A binder at this site on the DUF1064 domain-containing protein from Burkholderiaceae had to satisfy different kinds of chemistry side by side. A helix offered small nonpolar side chains, the neighbouring strands offered backbone groups for hydrogen bonding, and acidic and basic residues lay among them. The candidates were variants of a nanobody (VHH). Every binding label here came from scoring the interface of a predicted structure, and nothing was measured.

Target: MQQLGRLPTGRMNKTEAAYAAVLAARLHAGEILWFRFEAHKLRLADNTFYTPDFTVITAAGQTEYHEVKGRWTDKARAKTKIAADQYPYRFIAIQRDGRHGWRVEDLTGRRW

Starting nanobody: EVQLVESGGGLVQPGGSLRLSCAASGFTYSDSIDSWVRQAPGKGLEWIGRIDSSGSTKYNPSLESLVTISRDNSKNTLYLQMNSLRAEDTATYYCARLDRYYSGGYWRFELYWGQGTTVTVSS

Backbone model:
């Protein structure tokens, strides 16, 4: 369940790799057009950057950034929310929910 | 607990045909995507195709003329028909199921894999 022709920008942990399999299934099903691990680095402030786990292009042509975590931390959530407030893209928090499941939360900024 | 069990693998001669099955148990969701994937010895995973909840199929273009995916909803079983088999089709074949649903205030995905069934194409 890998995209063998597309090298990731960095090393995926086990949780991120498991979610990549979900994205690969959605890509092959035609629900998304493209995804890539750590494809974009977003500036939040001077010398402060955020690299979302996955960049996803939906079938409708929208850019979504998916942040994958096994559990919430306030720090991880804060960075995603700061990015969501500054950028006109969708920001999606993905949380592992059991051995096979994933919870989806939309953190997209309110004005977008 | 949801389980996916592939069956139907074995030894087949070049030019032959084989039908693989993937029996699902435990859960039934109305919005699922069922896929077949294979892995040849020493190689990475190769996507074969999928069938969605409406019965719509999509295939790897390099395999499209050789494979057919179908599903029997009354048996909750996914099938892969393979024809004109060649030595390069020797692989372990897996089924996968992606379920999507809304529960507890969230959209959720669940991805399940079978253990695989081995197909050997050899004289």
């Amino acid at each position: 369940m890998q995209q063998l022709g597309r090298l990731p920008t960095g090393r995926m942990n086990k949780t991120e790799a498991a979610y990549a399999a979900v994205l690969a299934a959605r890509l092959h099903a035609g629900e998304i057009l493209w995804f890539r691990f750590e494809a974009h680095k977003l500036r939040l402030a001077d010398n402060t950057f955020y690299t979302p786990d996955f960049t996803v292009i939906t079938a409708a042509g929208q850019t979504e950034y998916h942040e994958v975590k096994g559990r919430w931390t306030d720090k991880a959530r804060a960075k995603t929310k700061i990015a969501a407030d500054q950028y006109p893209y969708r920001f999606i928090a993905i949380q592992r929910d059991g051995r096979h499941g994933w919870r989806v939360e939309d953190l997209t900024g309110r004005r977008w | 607990e949801v389980q996916l069990v592939e069956s139907g693998g074995g030894l087949v001669q070049p030019g032959g045909s084989l039908r693989l099955s993937c029996a699902a148990s435990g859960f039934t969701y109305s919005d699922s995507i069922d896929s077949w994937v294979r892995q040849a010895p020493g190689k990475g995973l190769e996507w074969i195709g999928r069938i969605d909840s409406s019965g719509s199929t999509k295939y790897n273009p390099s395999l499209e003329s050789l494979v057919t995916i179908s599903r029997d909803n009354s048996k909750n079983t996914l099938y892969l028909q393979m024809n004109s088999l060649r030595a390069e089709d020797t692989a372990t074949y897996y089924c996968a199921r992606l379920d999507r649903y809304y529960s507890g205030g969230y959209w959720r995905f669940e991805l399940y894999w079978g253990q695989g069934t081995t197909v050997t194409v050899s004289s």

Numbering is sequential along each chain and follows no antibody scheme. All mutations were in the nanobody, and the starting design served as the first running best.

## Mutant 1: L98->V

L98, in CDR3, made only glancing contact with target helix residues V22, A25 and R26. L98->V scored far below the running best. No reliable binding pose emerged, and such light contacts did not explain the loss, though leucine may have supported the loop's shape.

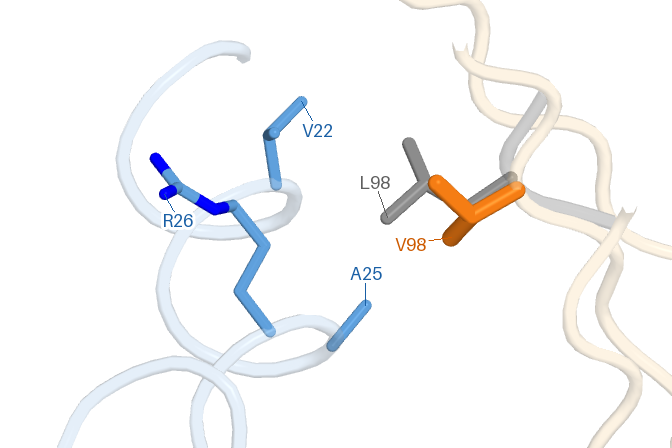
L98->V beside target V22, A25 and R26, with the old side chain gray, the new one orange and target residues blue. Here and below, any dashes link polar atoms that lie close in one sampled model; the text follows the consensus of the predictions, so the two can differ.

## Mutant 2: L111->I

L111->I altered a CDR3 residue that rested against target A21 and V22 and hydrogen-bonded through its backbone to target H100. The mutation was predicted to be very harmful, leaving the complex uncertain. Isoleucine branches closer to the backbone, which could have disturbed both packing and hydrogen bonding.

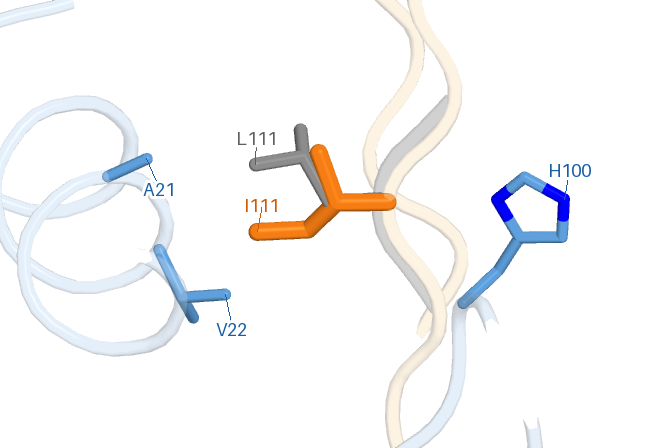
L111->I laid onto the earlier pose, with target A21, V22 and H100.

## Mutant 3: R108->L

In CDR3, R108 formed a salt bridge with target D97 and lay against target R103 despite their like charges. R108->L was expected to hurt badly. The nanobody could not be placed with confidence, suggesting that the salt bridge outweighed any repulsion.

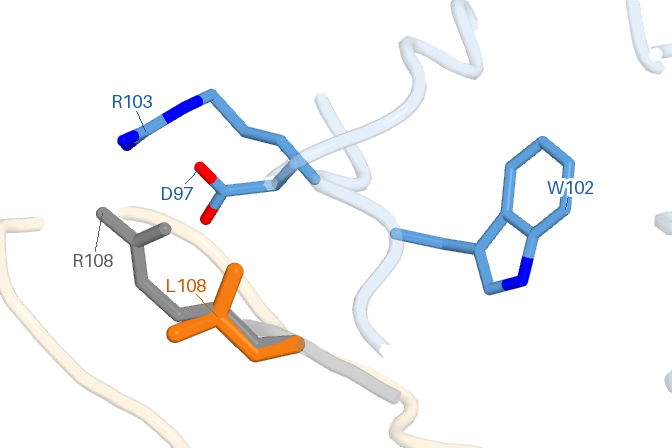
R108->L with target D97, W102 and R103.

## Mutant 4: Y106->M + F109->E

Both mutations fell in CDR3, where Y106 leaned on target R103. F109 nestled among target V22, R26, W102 and V104, pairing its backbone with that of W102. The mutant scored far below the running best and had no dependable pose. A carboxylate in a largely nonpolar pocket was a plausible cause, but the mutations were not separated.

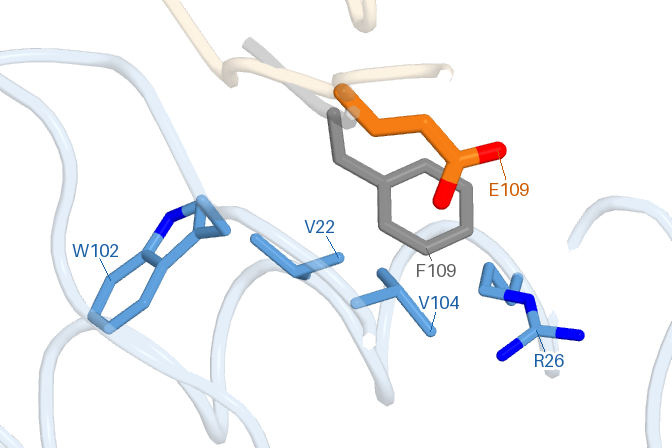
F109->E laid onto the earlier pose, with target V22, R26, W102 and V104.

## Mutant 5: L98->G

L98->G removed the CDR3 side chain that grazed target V22, A25 and R26. It was predicted to be strongly harmful, and no clear binding mode remained. As with valine, the loop may have lost support from leucine's bulk.

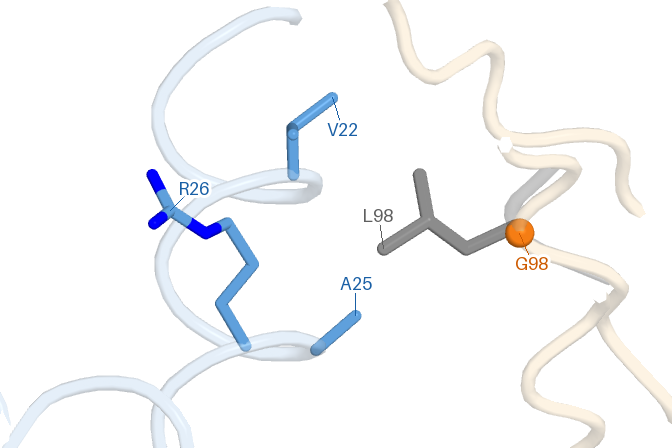
L98->G laid onto the earlier pose, with target V22, A25 and R26.

## Mutant 6: Y106->W

Y106->W enlarged the CDR3 ring that lay against target R103. This mutant scored below the starting design, which remained the running best. Its pose was too uncertain to interpret, although the bulkier indole may have fitted poorly beside the arginine.

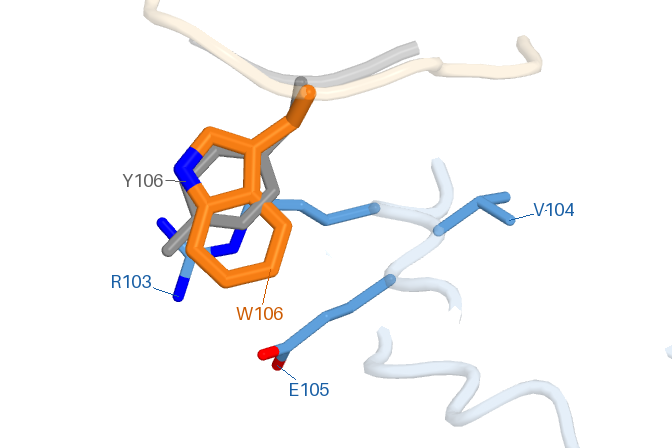
Y106->W with target R103, V104 and E105.

## Mutant 7: R50->Y + K58->S

In CDR2, R50 touched target A29 and hydrogen-bonded to its backbone, while K58 brushed target L27, H28 and G30. Together, the mutations were predicted to be helpful, and the mutant became the running best. Y50 lay against target H28 and A29, and S58 only skimmed H28. The ring may have covered the helix end better, though removing the lysine could also have contributed.

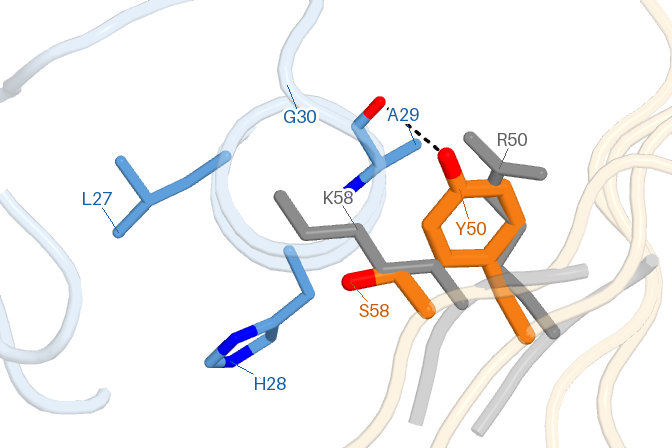
R50->Y + K58->S with target L27, H28, A29 and G30.

## Mutant 8: Y50->R + Y106->R

Y50 in CDR2 covered target H28 and A29, and Y106 in CDR3 now contacted target R103 and E105. Arginine at both positions was expected to hurt greatly. No trustworthy complex was obtained. R106 might have been repelled by target R103, but its effect could not be separated from the reversion at position 50.

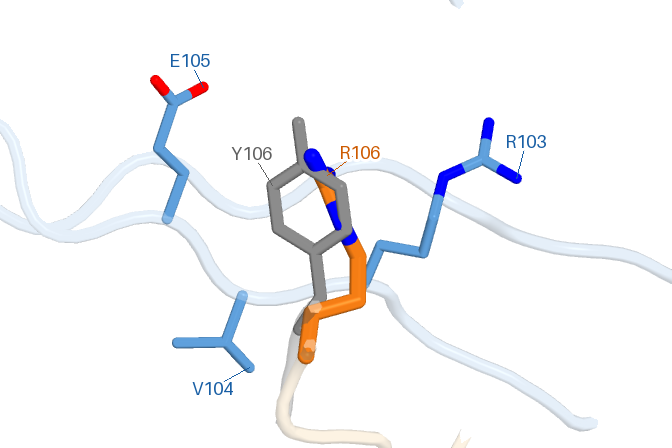
Y106->R with target R103, V104 and E105.

## Mutant 9: R100->D + W107->M

Within CDR3, R100 lay against target E31 in a salt bridge, and W107 shared a backbone hydrogen bond with target V104. The double mutant scored far below the running best, without a settled pose. Aspartate would have put a negative charge near the glutamate, a likely penalty, although methionine's share was unknown.

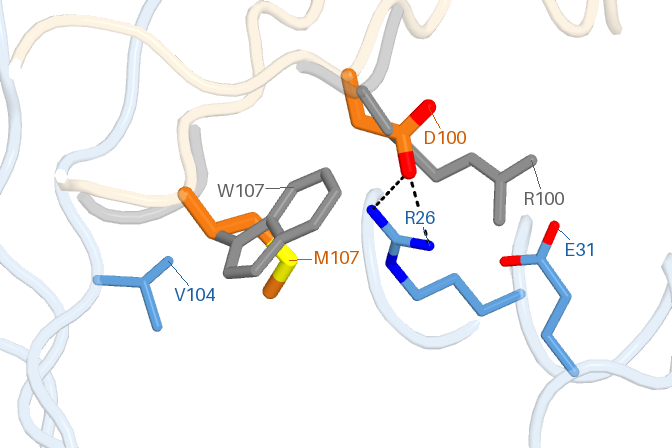
R100->D + W107->M with target R26, E31 and V104.

## Mutant 10: W107->L

W107->L replaced a CDR3 residue that held target V104 only through a backbone hydrogen bond. The mutant scored above the running best and took its place. L107 kept that bond and also packed against the valine, so the smaller aliphatic side chain probably fitted this nonpolar spot better.

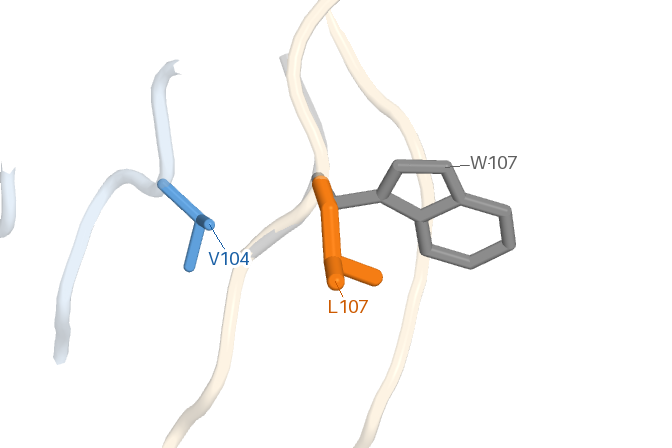
W107->L with target V104.

## Mutant 11: R100->N

R100->N put a neutral amide in place of the CDR3 arginine that touched and salt-bridged target E31. It was predicted to be very harmful, and the nanobody's placement became unreliable. Asparagine presumably lacked the charge and reach to engage the glutamate.

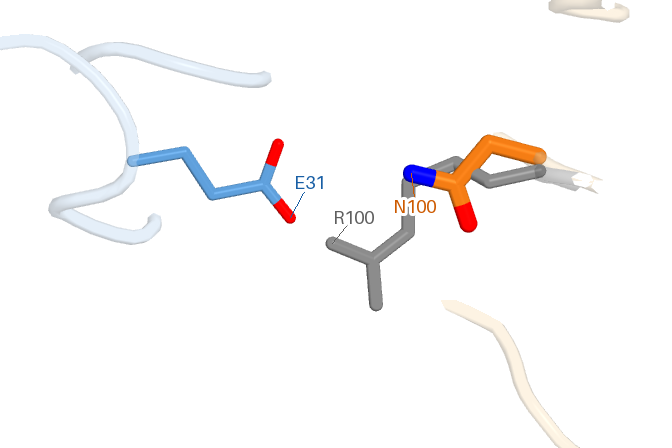
R100->N with target E31.

## Mutant 12: Y50->R + F109->Y

Y50 in CDR2 lay on target H28 and A29, by now also hydrogen-bonding to the A29 backbone. F109 in CDR3 occupied the pocket of target V22, R26, W102 and V104. The pair was expected to help and was carried forward as the running best.

Y109 gained hydrogen bonds to target R26 and E31. It kept the backbone bond to target W102 and the packing on V22, R26 and V104, but no longer packed against W102. R50 only grazed target H28 and A29, and L98 lost its packing against target V22. The new hydroxyl may have outweighed these losses by engaging the pocket's polar rim, though F109->Y was never tested alone.

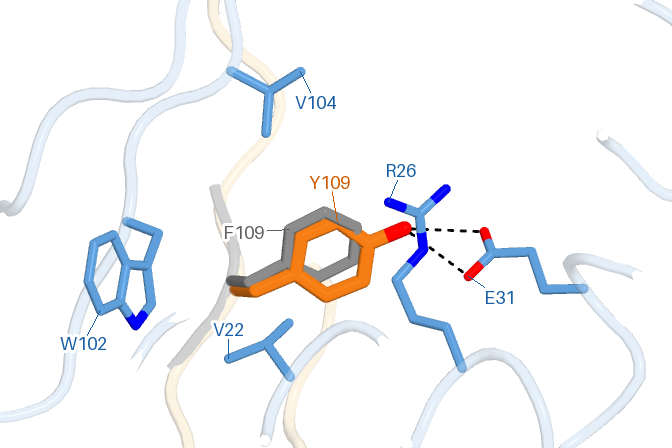
F109->Y with target V22, R26, E31, W102 and V104.

## Mutant 13: Y109->A

Y109->A removed the CDR3 side chain that contacted target V22, R26 and V104 and hydrogen-bonded to R26 and E31. The result scored far below the running best, with no convincing pose. A methyl group probably left the pocket empty and could not reach its rim.

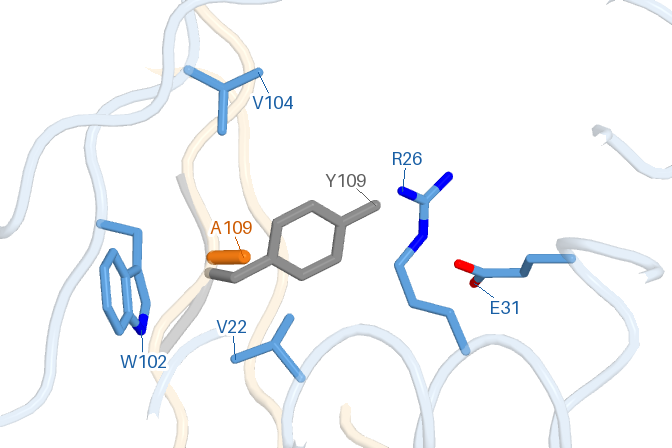
Y109->A with target V22, R26, E31, W102 and V104.

## Mutant 14: R100->Y

In the running best, R100 of CDR3 now made only slight contact with target E31. R100->Y was predicted to be strongly harmful. Y100 packed against that glutamate and hydrogen-bonded to it, while Y109 lost its own bond there. Added packing of L98 on target V22 and Y109 on target W102 did not compensate. The new tyrosine may have competed for the glutamate while removing a favorable positive charge.

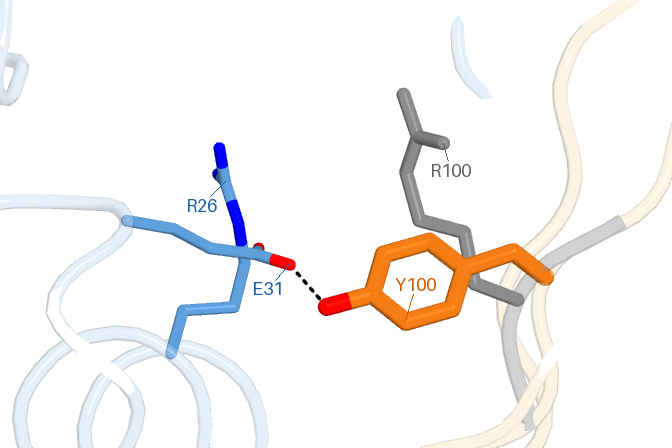
R100->Y with target R26 and E31.

## Mutant 15: R100->H + Y112->T

In CDR3, R100 lightly touched target E31, and Y112 rested on target H100. Changing both was expected to hurt severely. The nanobody's new histidine hydrogen-bonded to target E31, and Y109 ceased to do so. T112 scarcely reached target H100, and L111 lost a backbone hydrogen bond to that residue. Either disruption could have accounted for the outcome.

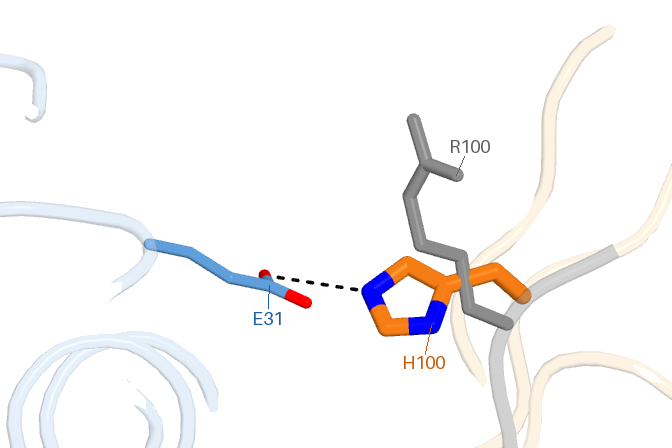
R100->H with target E31.

## Mutant 16: R50->Y + Y112->A

R50 in CDR2 skimmed target H28 and A29, while Y112 in CDR3 lay against target H100. This mutant scored far below the running best. Y50 regained its packing on the helix and its bond to the target A29 backbone, but A112 made no lasting contact.

L111 lost a backbone hydrogen bond to target H100, and Y109 lost its bond to target E31, although L98 and Y109 gained packing on target V22 and W102, respectively. Since Y50 had appeared in earlier running bests, losing the Y112 ring was the likelier cause, though it was not isolated.

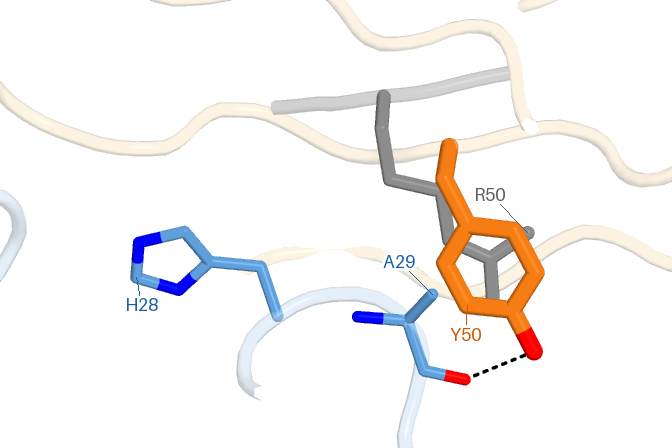
R50->Y with target H28 and A29.

## The overall best and what the target favored

Mutant 12 was the overall best, scoring far above the start with a confidently predicted interface. It carried K58->S + W107->L + F109->Y, with position 50 back to arginine.

Final nanobody: EVQLVESGGGLVQPGGSLRLSCAASGFTYSDSIDSWVRQAPGKGLEWIGRIDSSGSTSYNPSLESLVTISRDNSKNTLYLQMNSLRAEDTATYYCARLDRYYSGGYLRYELYWGQGTTVTVSS

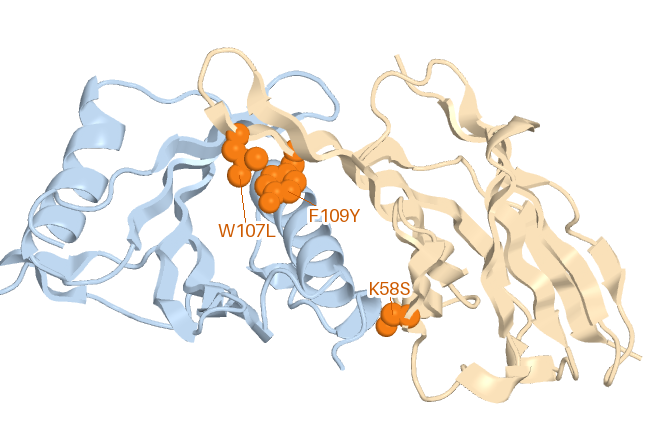
The whole final complex, with the target pale blue, the nanobody pale orange and side chains that differ from the start as orange spheres.

The predictions favored an interface carried by CDR3, with the backbones of L107, Y109 and L111 paired to target V104, W102 and H100. Around it, nanobody I33 and W47 met target A29 and H28, and framework V37 and L45 covered target L4.

The preferred nanobody side chains were leucines at 107 and 111 against nonpolar target residues, and another at 98, perhaps as loop support. Position 109 favored an aromatic ring, with the best design's tyrosine also reaching target R26 and E31. Arginines suited 100 and 108, near target E31 and D97. Tyrosines suited 106, against target R103 and E105, and probably 112, against target H100. Position 50 accommodated either arginine or tyrosine.

The predictions argued against shrinking nanobody residues 98 or 109, placing isoleucine at 111 or tryptophan at 106, and removing the positive charge at 100 or 108. They also disfavored gaining packing at the cost of the hydrogen bonds made by Y109 and L111.